How does a small protein grip a surface that mixes oily side chains with charged ones? This site on DNA-binding protein HU-beta from Cereibacter presents leucines, valines and phenylalanines among lysines, arginines and acids. Our 88-residue minibinder must cover the oily parts while accommodating the charges.

Target: MTRLNKSDLVSTVAEKVGVSRLAVQTVLDEAVEQIANAVRCGDSITLTGFGSFKPRHRPARTGRNPRTGEAVAIPASTSIGFTPSRRGGV

Starting binder: MDEELLEILKDEENTRRVVEEMDRETLEVAEMALGIGSPMLILMGAAMAAAANKVKSESDPEMRVMYFEIHEELRKSALEMIEELKNQ

Folding the sequences together gives this model.
């Protein structure tokens, strides 16, 4: 019976930082939401010790419809880029 | 914004399928992160889990795309870090 799940990550973080699992989950949920909102608006967010999220411009390109093989123009878009902190690499 | 992904995430059944794949990817990172014991990888995996949960709970397809992209960027960065650790 498999017992590994996503909550094991939250529990591990909570133990390492000395706070409740609920506090960790709440912070992560709010952080993810604020990151998404900021990048959608063209802003960047830096989480010291973890990394930064910023808008990433993706140039227009040609893709392919996998069902038909037909070339599909993919317009330029803005997505999310993430750069990890160098200190956090361990 | 990825227009194909946006159209996919307008549909609730497709969104459920995308979240199922995100959850599988999160577990893959979690297993490696917990096995390595890297605090950074563990936190990245936890943030991936949070991003997947946000796609599941979000009703705005544009925000679903944003949360999906956060998950994907964290996954790519985590896998790169894992590869670097293997080459140490």
């Amino acid at each position: 019976m498999t017992r590994l799940n996503k909550s094991d990550l939250v529990s591990t973080v909570a133990e390492k930082v000395g706070v409740s699992r609920l506090a960790v989950q709440t912070v992560l949920d709010e952080a993810v939401e604020q990151i998404a909102n900021a990048v959608r608006c063209g802003d960047s967010i830096t989480l010291t010790g973890f990394g930064s999220f910023k808008p990433r411009h993706r140039p227009a390109r040609t893709g392919r419809n996998p069902r038909t093989g037909e070339a599909v123009a993919i317009p330029a878009s803005t997505s999310i880029g993430f750069t990890p902190s160098r200190r956090g690499g361990v | 914004m990825d227009e194909e992904l946006l159209e996919i995430l307008k549909d609730e059944e497709n969104t459920r399928r995308v979240v199922e794949e995100m959850d599988r990817e999160t577990l893959e990172v979690a297993e490696m992160a917990l096995g390595i014991g890297s605090p950074m990888l563990i936190l990245m995996g936890a943030a991936m889990a949070a991003a997947a949960n946000k796609v599941k709970s979000e009703s705005d397809p544009e925000m679903r795309v944003m949360y999906f992209e956060i998950h994907e960027e964290l996954r790519k960065s985590a896998l790169e870090m894992i590869e670097e650790l293997k080459n140490q």

All structures and binding changes here are computed, and none has been checked by experiment. Each variant is built from and compared with the best design so far, called the reference. Swaps are always in the binder.

## Variant 1

Q: In your view, is D60E with L74Y a gain or a loss for binding?

A: Seemingly a large loss, by prediction. In the reference, loop residue Asp60 forms a salt bridge with the target's Arg40, and Leu74 in helix 4 rests against the target's Phe50, Phe53 and Phe82. The variant cannot be placed reliably. Tyrosine may be too bulky for that cluster, but neither swap is tested alone.

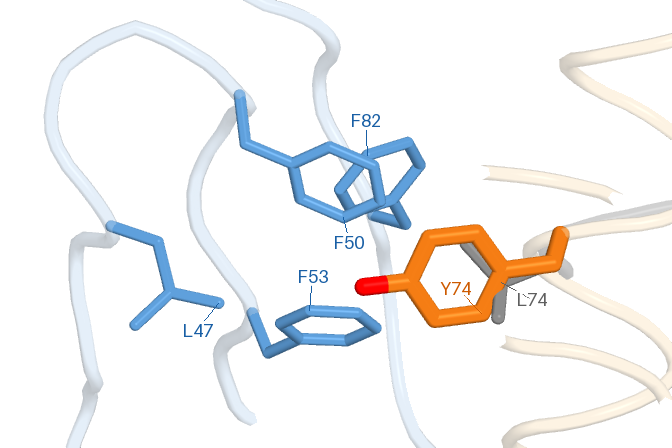
L74Y, overlaid on the earlier pose, near the target's Leu47, Phe50, Phe53 and Phe82, with the old side chain gray, the new one orange and target residues blue. Only one of the repeated predictions is pictured each time, with dashes for its possible hydrogen bonds; the discussion ignores those that don't recur across predictions.

## Variant 2

Q: What does A50M do to the interaction with the target?

A: It is predicted to loosen it. Ala50 in helix 3 sits against the target's Leu28, and methionine leaves no trustworthy pose. Probably a long side chain does not fit here.

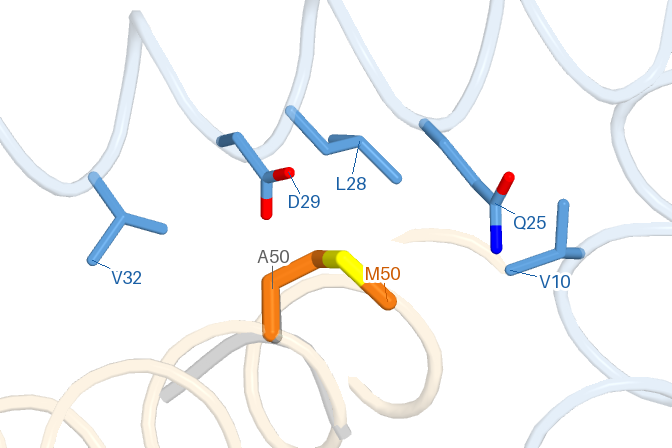
A50M beside the target's Leu28, Asp29 and Val32.

## Variant 3

Q: Is D23R with E69R a gain, a loss or neutral?

A: A predicted loss. Asp23 in helix 2 pairs with the target's Lys6, while Glu69 in helix 4 lies against the target's Ser79 and Ile80. The variant's pose is uncertain. Turning two acids into arginines plausibly repels this basic target.

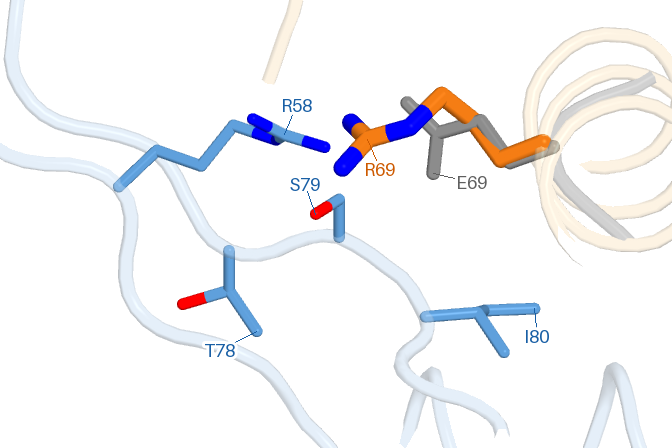
E69R, overlaid on the earlier pose, near the target's Arg58, Ser79 and Ile80.

## Variant 4

Q: Suppose I order A47L: should it bind better or worse than the reference?

A: Better, the prediction says. Ala47 in helix 3 only grazes the target's Val32, whereas leucine reaches the target's Leu28 and Phe50, apparently filling an oily gap. The binder's Ala46 also meets Leu28, though some contacts elsewhere fade. This becomes the reference.

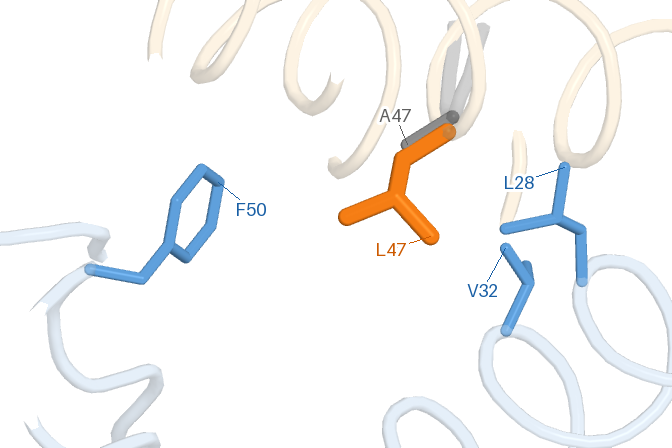
A47L with the target's Leu28, Val32 and Phe50.

## Variant 5

Q: Would you call G35D a gain or a loss?

A: Seemingly neither; a computed wash. Position 35 in helix 2 makes no lasting target contact as glycine or aspartate, so the added charge appears to find no partner. The reference stays.

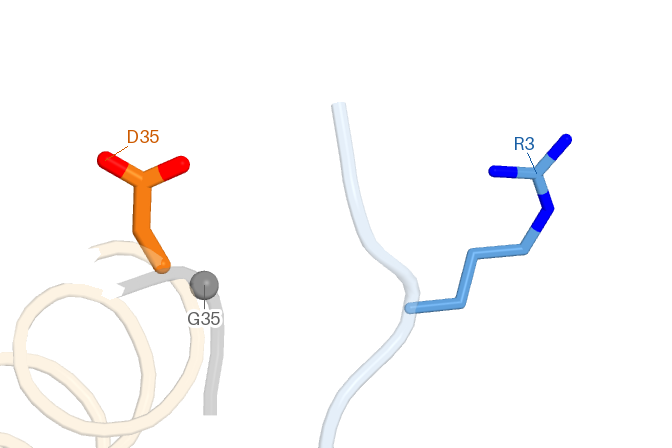
G35D near the target's Arg3.

## Variant 6

Q: How do L34N and E62A together affect the interaction?

A: It is predicted to hold. Leu34 in helix 2 touches the target's Asp8, Leu9 and Thr12, while asparagine only brushes the last two. Alanine at 62, in helix 4, gives up a salt bridge to the target's Arg40. These contacts seem dispensable, but the swaps are not kept.

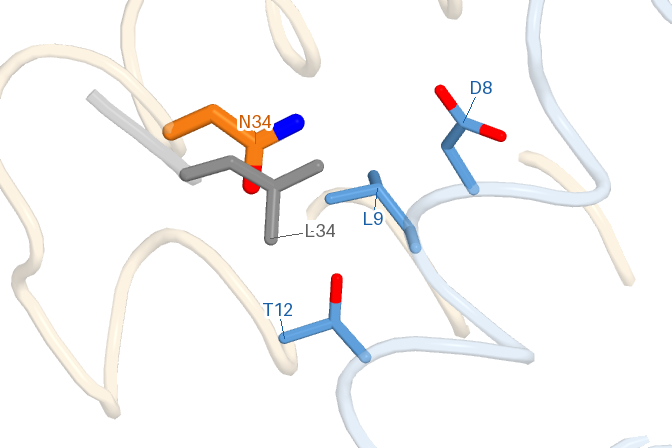
L34N with the target's Asp8, Leu9 and Thr12.

## Variant 7

Q: How would you label L27Y with L74E: gain, loss or neutral?

A: Neutral, as modelled. Tyrosine at 27, in helix 2, trades the target's Asn5 and Lys6 for its Leu4. Glu74 still meets all three phenylalanines, a surprising home for a charge. It is nearer leucine's size than tyrosine is, so fit may matter most here. Neither swap is kept.

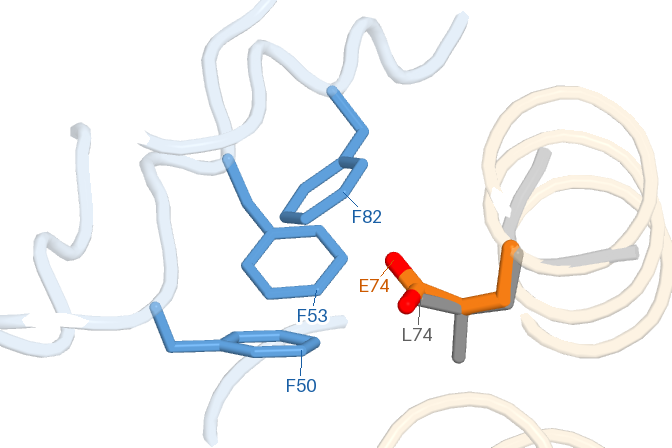
L74E among the target's Phe50, Phe53 and Phe82.

## Variant 8

Q: Should I42V bind better or worse than the reference?

A: Neither; predicted binding is about the same. Isoleucine and valine at this helix 3 position both just skim the target's Leu9 and Val13, so removing one carbon probably uncovers little. Ile42 stays.

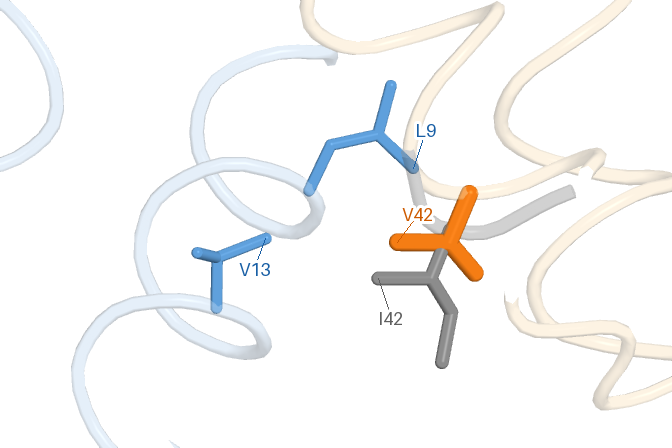
I42V near the target's Leu9 and Val13.

## Variant 9

Q: Do you expect a gain or a loss from P39D with A49L?

A: Seemingly a gain in predicted binding. In the reference, neither of these helix 3 positions holds a steady contact. Now Asp39 forms a salt bridge with the target's Lys16, and Leu49 leans on the target's Lys6, whose long carbon stem can suit an oily neighbour. Either could be responsible, and both enter the reference.

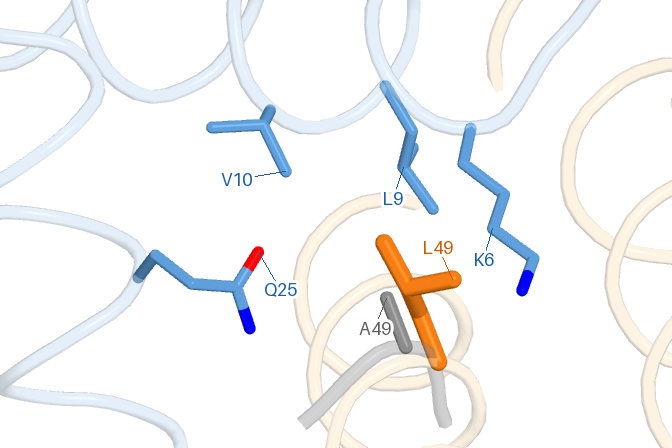
A49L with the target's Lys6, Leu9 and Val10.

## Variant 10

Q: What happens to the interaction with G45A?

A: It tightens in the model. Both residues hardly reach the target's Leu9, so direct contact explains little. Alanine favors helices more than glycine does and may steady helix 3. Meanwhile, the binder's Leu49 gains the target's Val10, Lys54 gains Asp29, and Leu27 regains Lys6. This is the new reference.

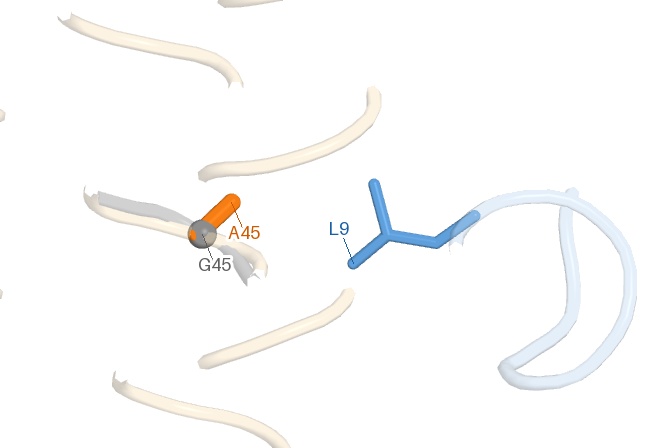
G45A near the target's Leu9.

## Variant 11

Q: Gain, loss or neutral for E31G?

A: Neutral, by prediction. Glu31 in helix 2 lies against the target's Leu4, and glycine nearly abandons that contact. An acid beside an oily side chain may contribute little anyway. The reference is unchanged.

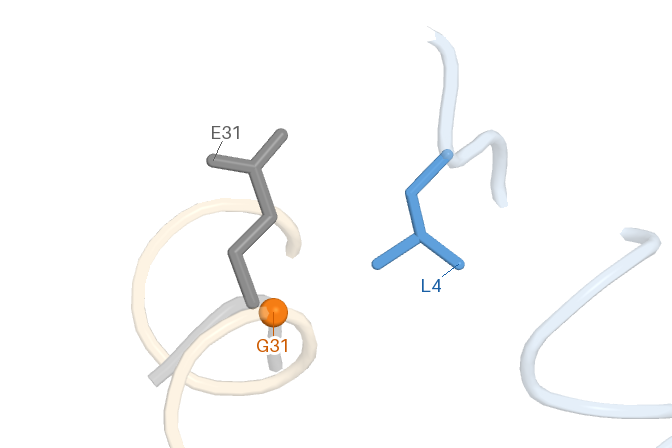
E31G near the target's Leu4.

## Variant 12

Q: If I order L49I, should I expect better or worse binding?

A: Worse; predicted binding drops. Leu49 covers the target's Lys6, Leu9 and Val10, but isoleucine misses Val10. The two residues have the same atoms, so shape is the likely cause: isoleucine branches closer to the backbone. Leucine stays.

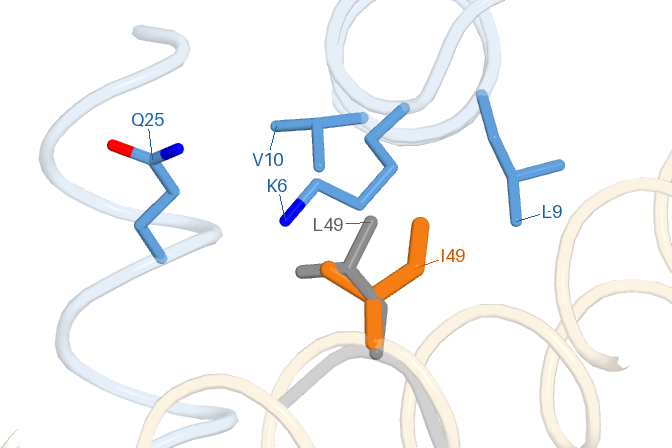
L49I with the target's Lys6, Leu9 and Val10.

## Variant 13

Q: Does A30L with E73N strike you as a gain or a loss?

A: Seemingly a large loss, as computed. Leucine at 30, in helix 2, keeps the target's Leu9 and adds its Leu4. Asn73 in helix 4 hydrogen-bonds to the target's backbone at Ile80 and Phe82, but lacks Glu73's salt bridge to Arg56. That missing charge pair or crowding by the leucine could explain the drop, so both swaps are discarded.

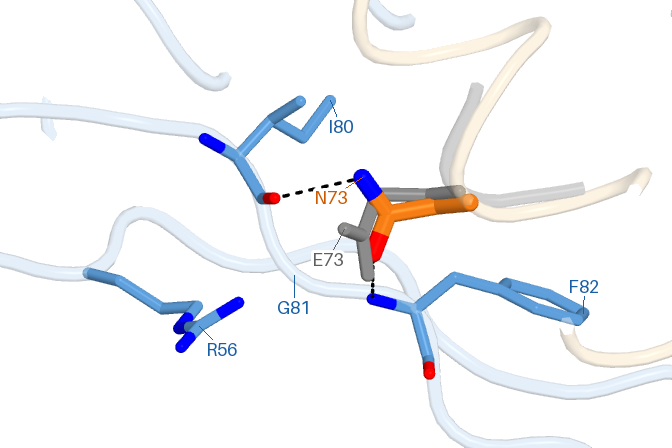
E73N with the target's Arg56, Ile80, Gly81 and Phe82.

## Variant 14

Q: What do L49E and A51L do to the interaction?

A: They loosen it greatly in the prediction. Glu49, like isoleucine, misses the target's Val10, and it brings a charge beside Leu9. Leu51, also in helix 3, presses on the target's Val32, which alanine only brushed. The binder's Tyr67 loses Val32, and Glu73 loses its backbone hydrogen bond, hinting at crowding. The blame cannot be divided, and neither swap is kept.

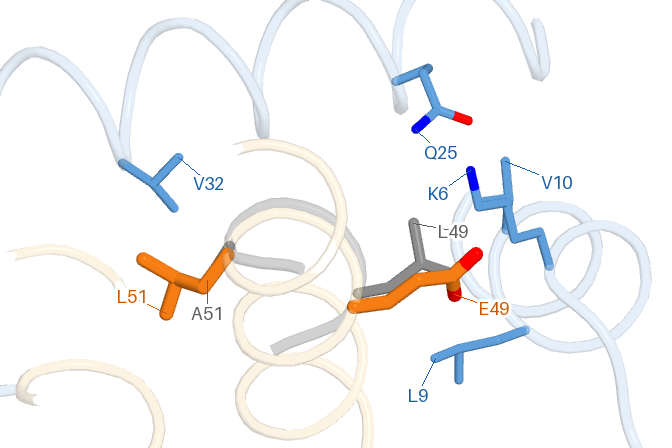
L49E and A51L with the target's Lys6, Leu9, Val10 and Val32.

## Variant 15

Q: Which label fits D23R with Y67H: gain, loss or neutral?

A: Loss, and a large one by prediction. Arg23 replaces the salt bridge to the target's Lys6 with two positive charges close together. His67 in helix 4 hydrogen-bonds to the target's Glu33 and keeps Val32, but loses tyrosine's contact with Ala36. Both variants carrying D23R fall short, which implicates repulsion without isolating it.

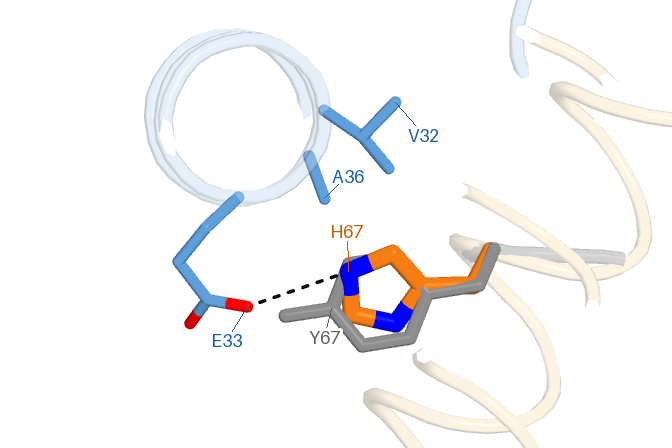
Y67H with the target's Val32, Glu33 and Ala36.

## Variant 16

Q: Would K54L bind better or worse than the reference?

A: Neither; it is predicted to be about the same. Lys54 in helix 3 touches the target's Asp29 and forms a salt bridge with its Glu33. Leucine lies against both and adds Val32, so oily contact perhaps offsets the lost charge pair. Lys54 stays.

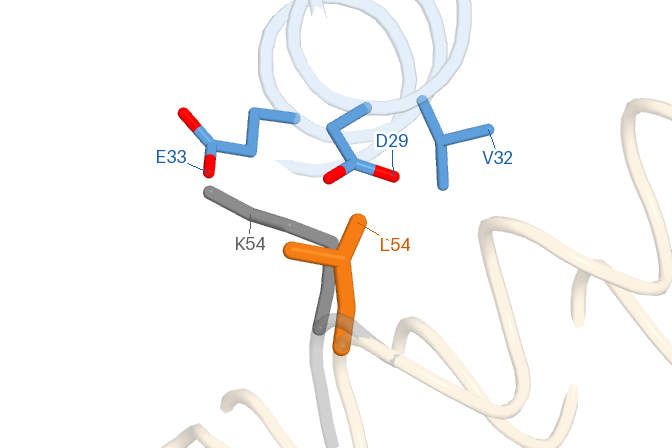
K54L with the target's Asp29, Val32 and Glu33.

## What this target wants

The best design is variant 10, carrying P39D, G45A, A47L and A49L. It is predicted to bind far better than the start, in a confidently modelled pose.

Final binder: MDEELLEILKDEENTRRVVEEMDRETLEVAEMALGIGSDMLILMAALMLAAANKVKSESDPEMRVMYFEIHEELRKSALEMIEELKNQ

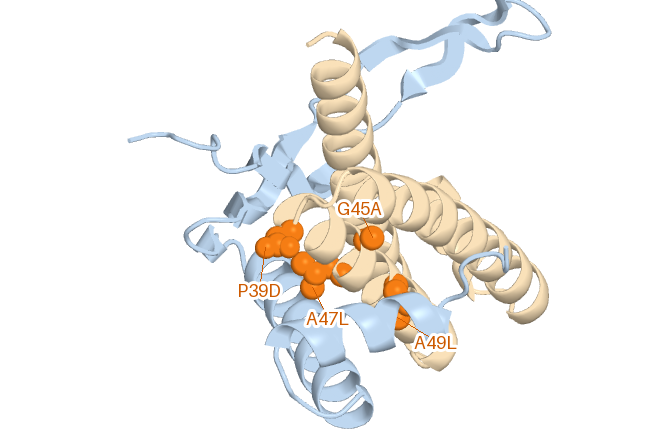
The final complex, with the target pale blue, the binder pale orange and side chains that differ from the start as orange spheres.

The predictions favor a well-fitted oily core on the binder's helices 3 and 4. Leucine at 47 spans the target's Leu28 and Phe50, and leucine at 49 covers its Lys6, Leu9 and Val10. Alanine suits positions 45 and 50. The binder's Met40, Leu43, Met44 and Leu74 gather around the target's Phe50, while Met66, Tyr67 and Ile70 cover its Ala36, though none of these is tested alone.

Around that core, the predictions favor acids facing the target's basic residues: Asp23 with Lys6, Asp39 with Lys16 and Glu73 with Arg56. The evidence for each comes from paired swaps. Binder positions 31, 35, 42 and 54 tolerate the changes tried.

The models disfavor methionine at 50 and isoleucine at 49. Less certainly, they warn against positive charge at 23 or 69, an acid at 49, histidine at 67, and extra bulk at 30, 51 or 74.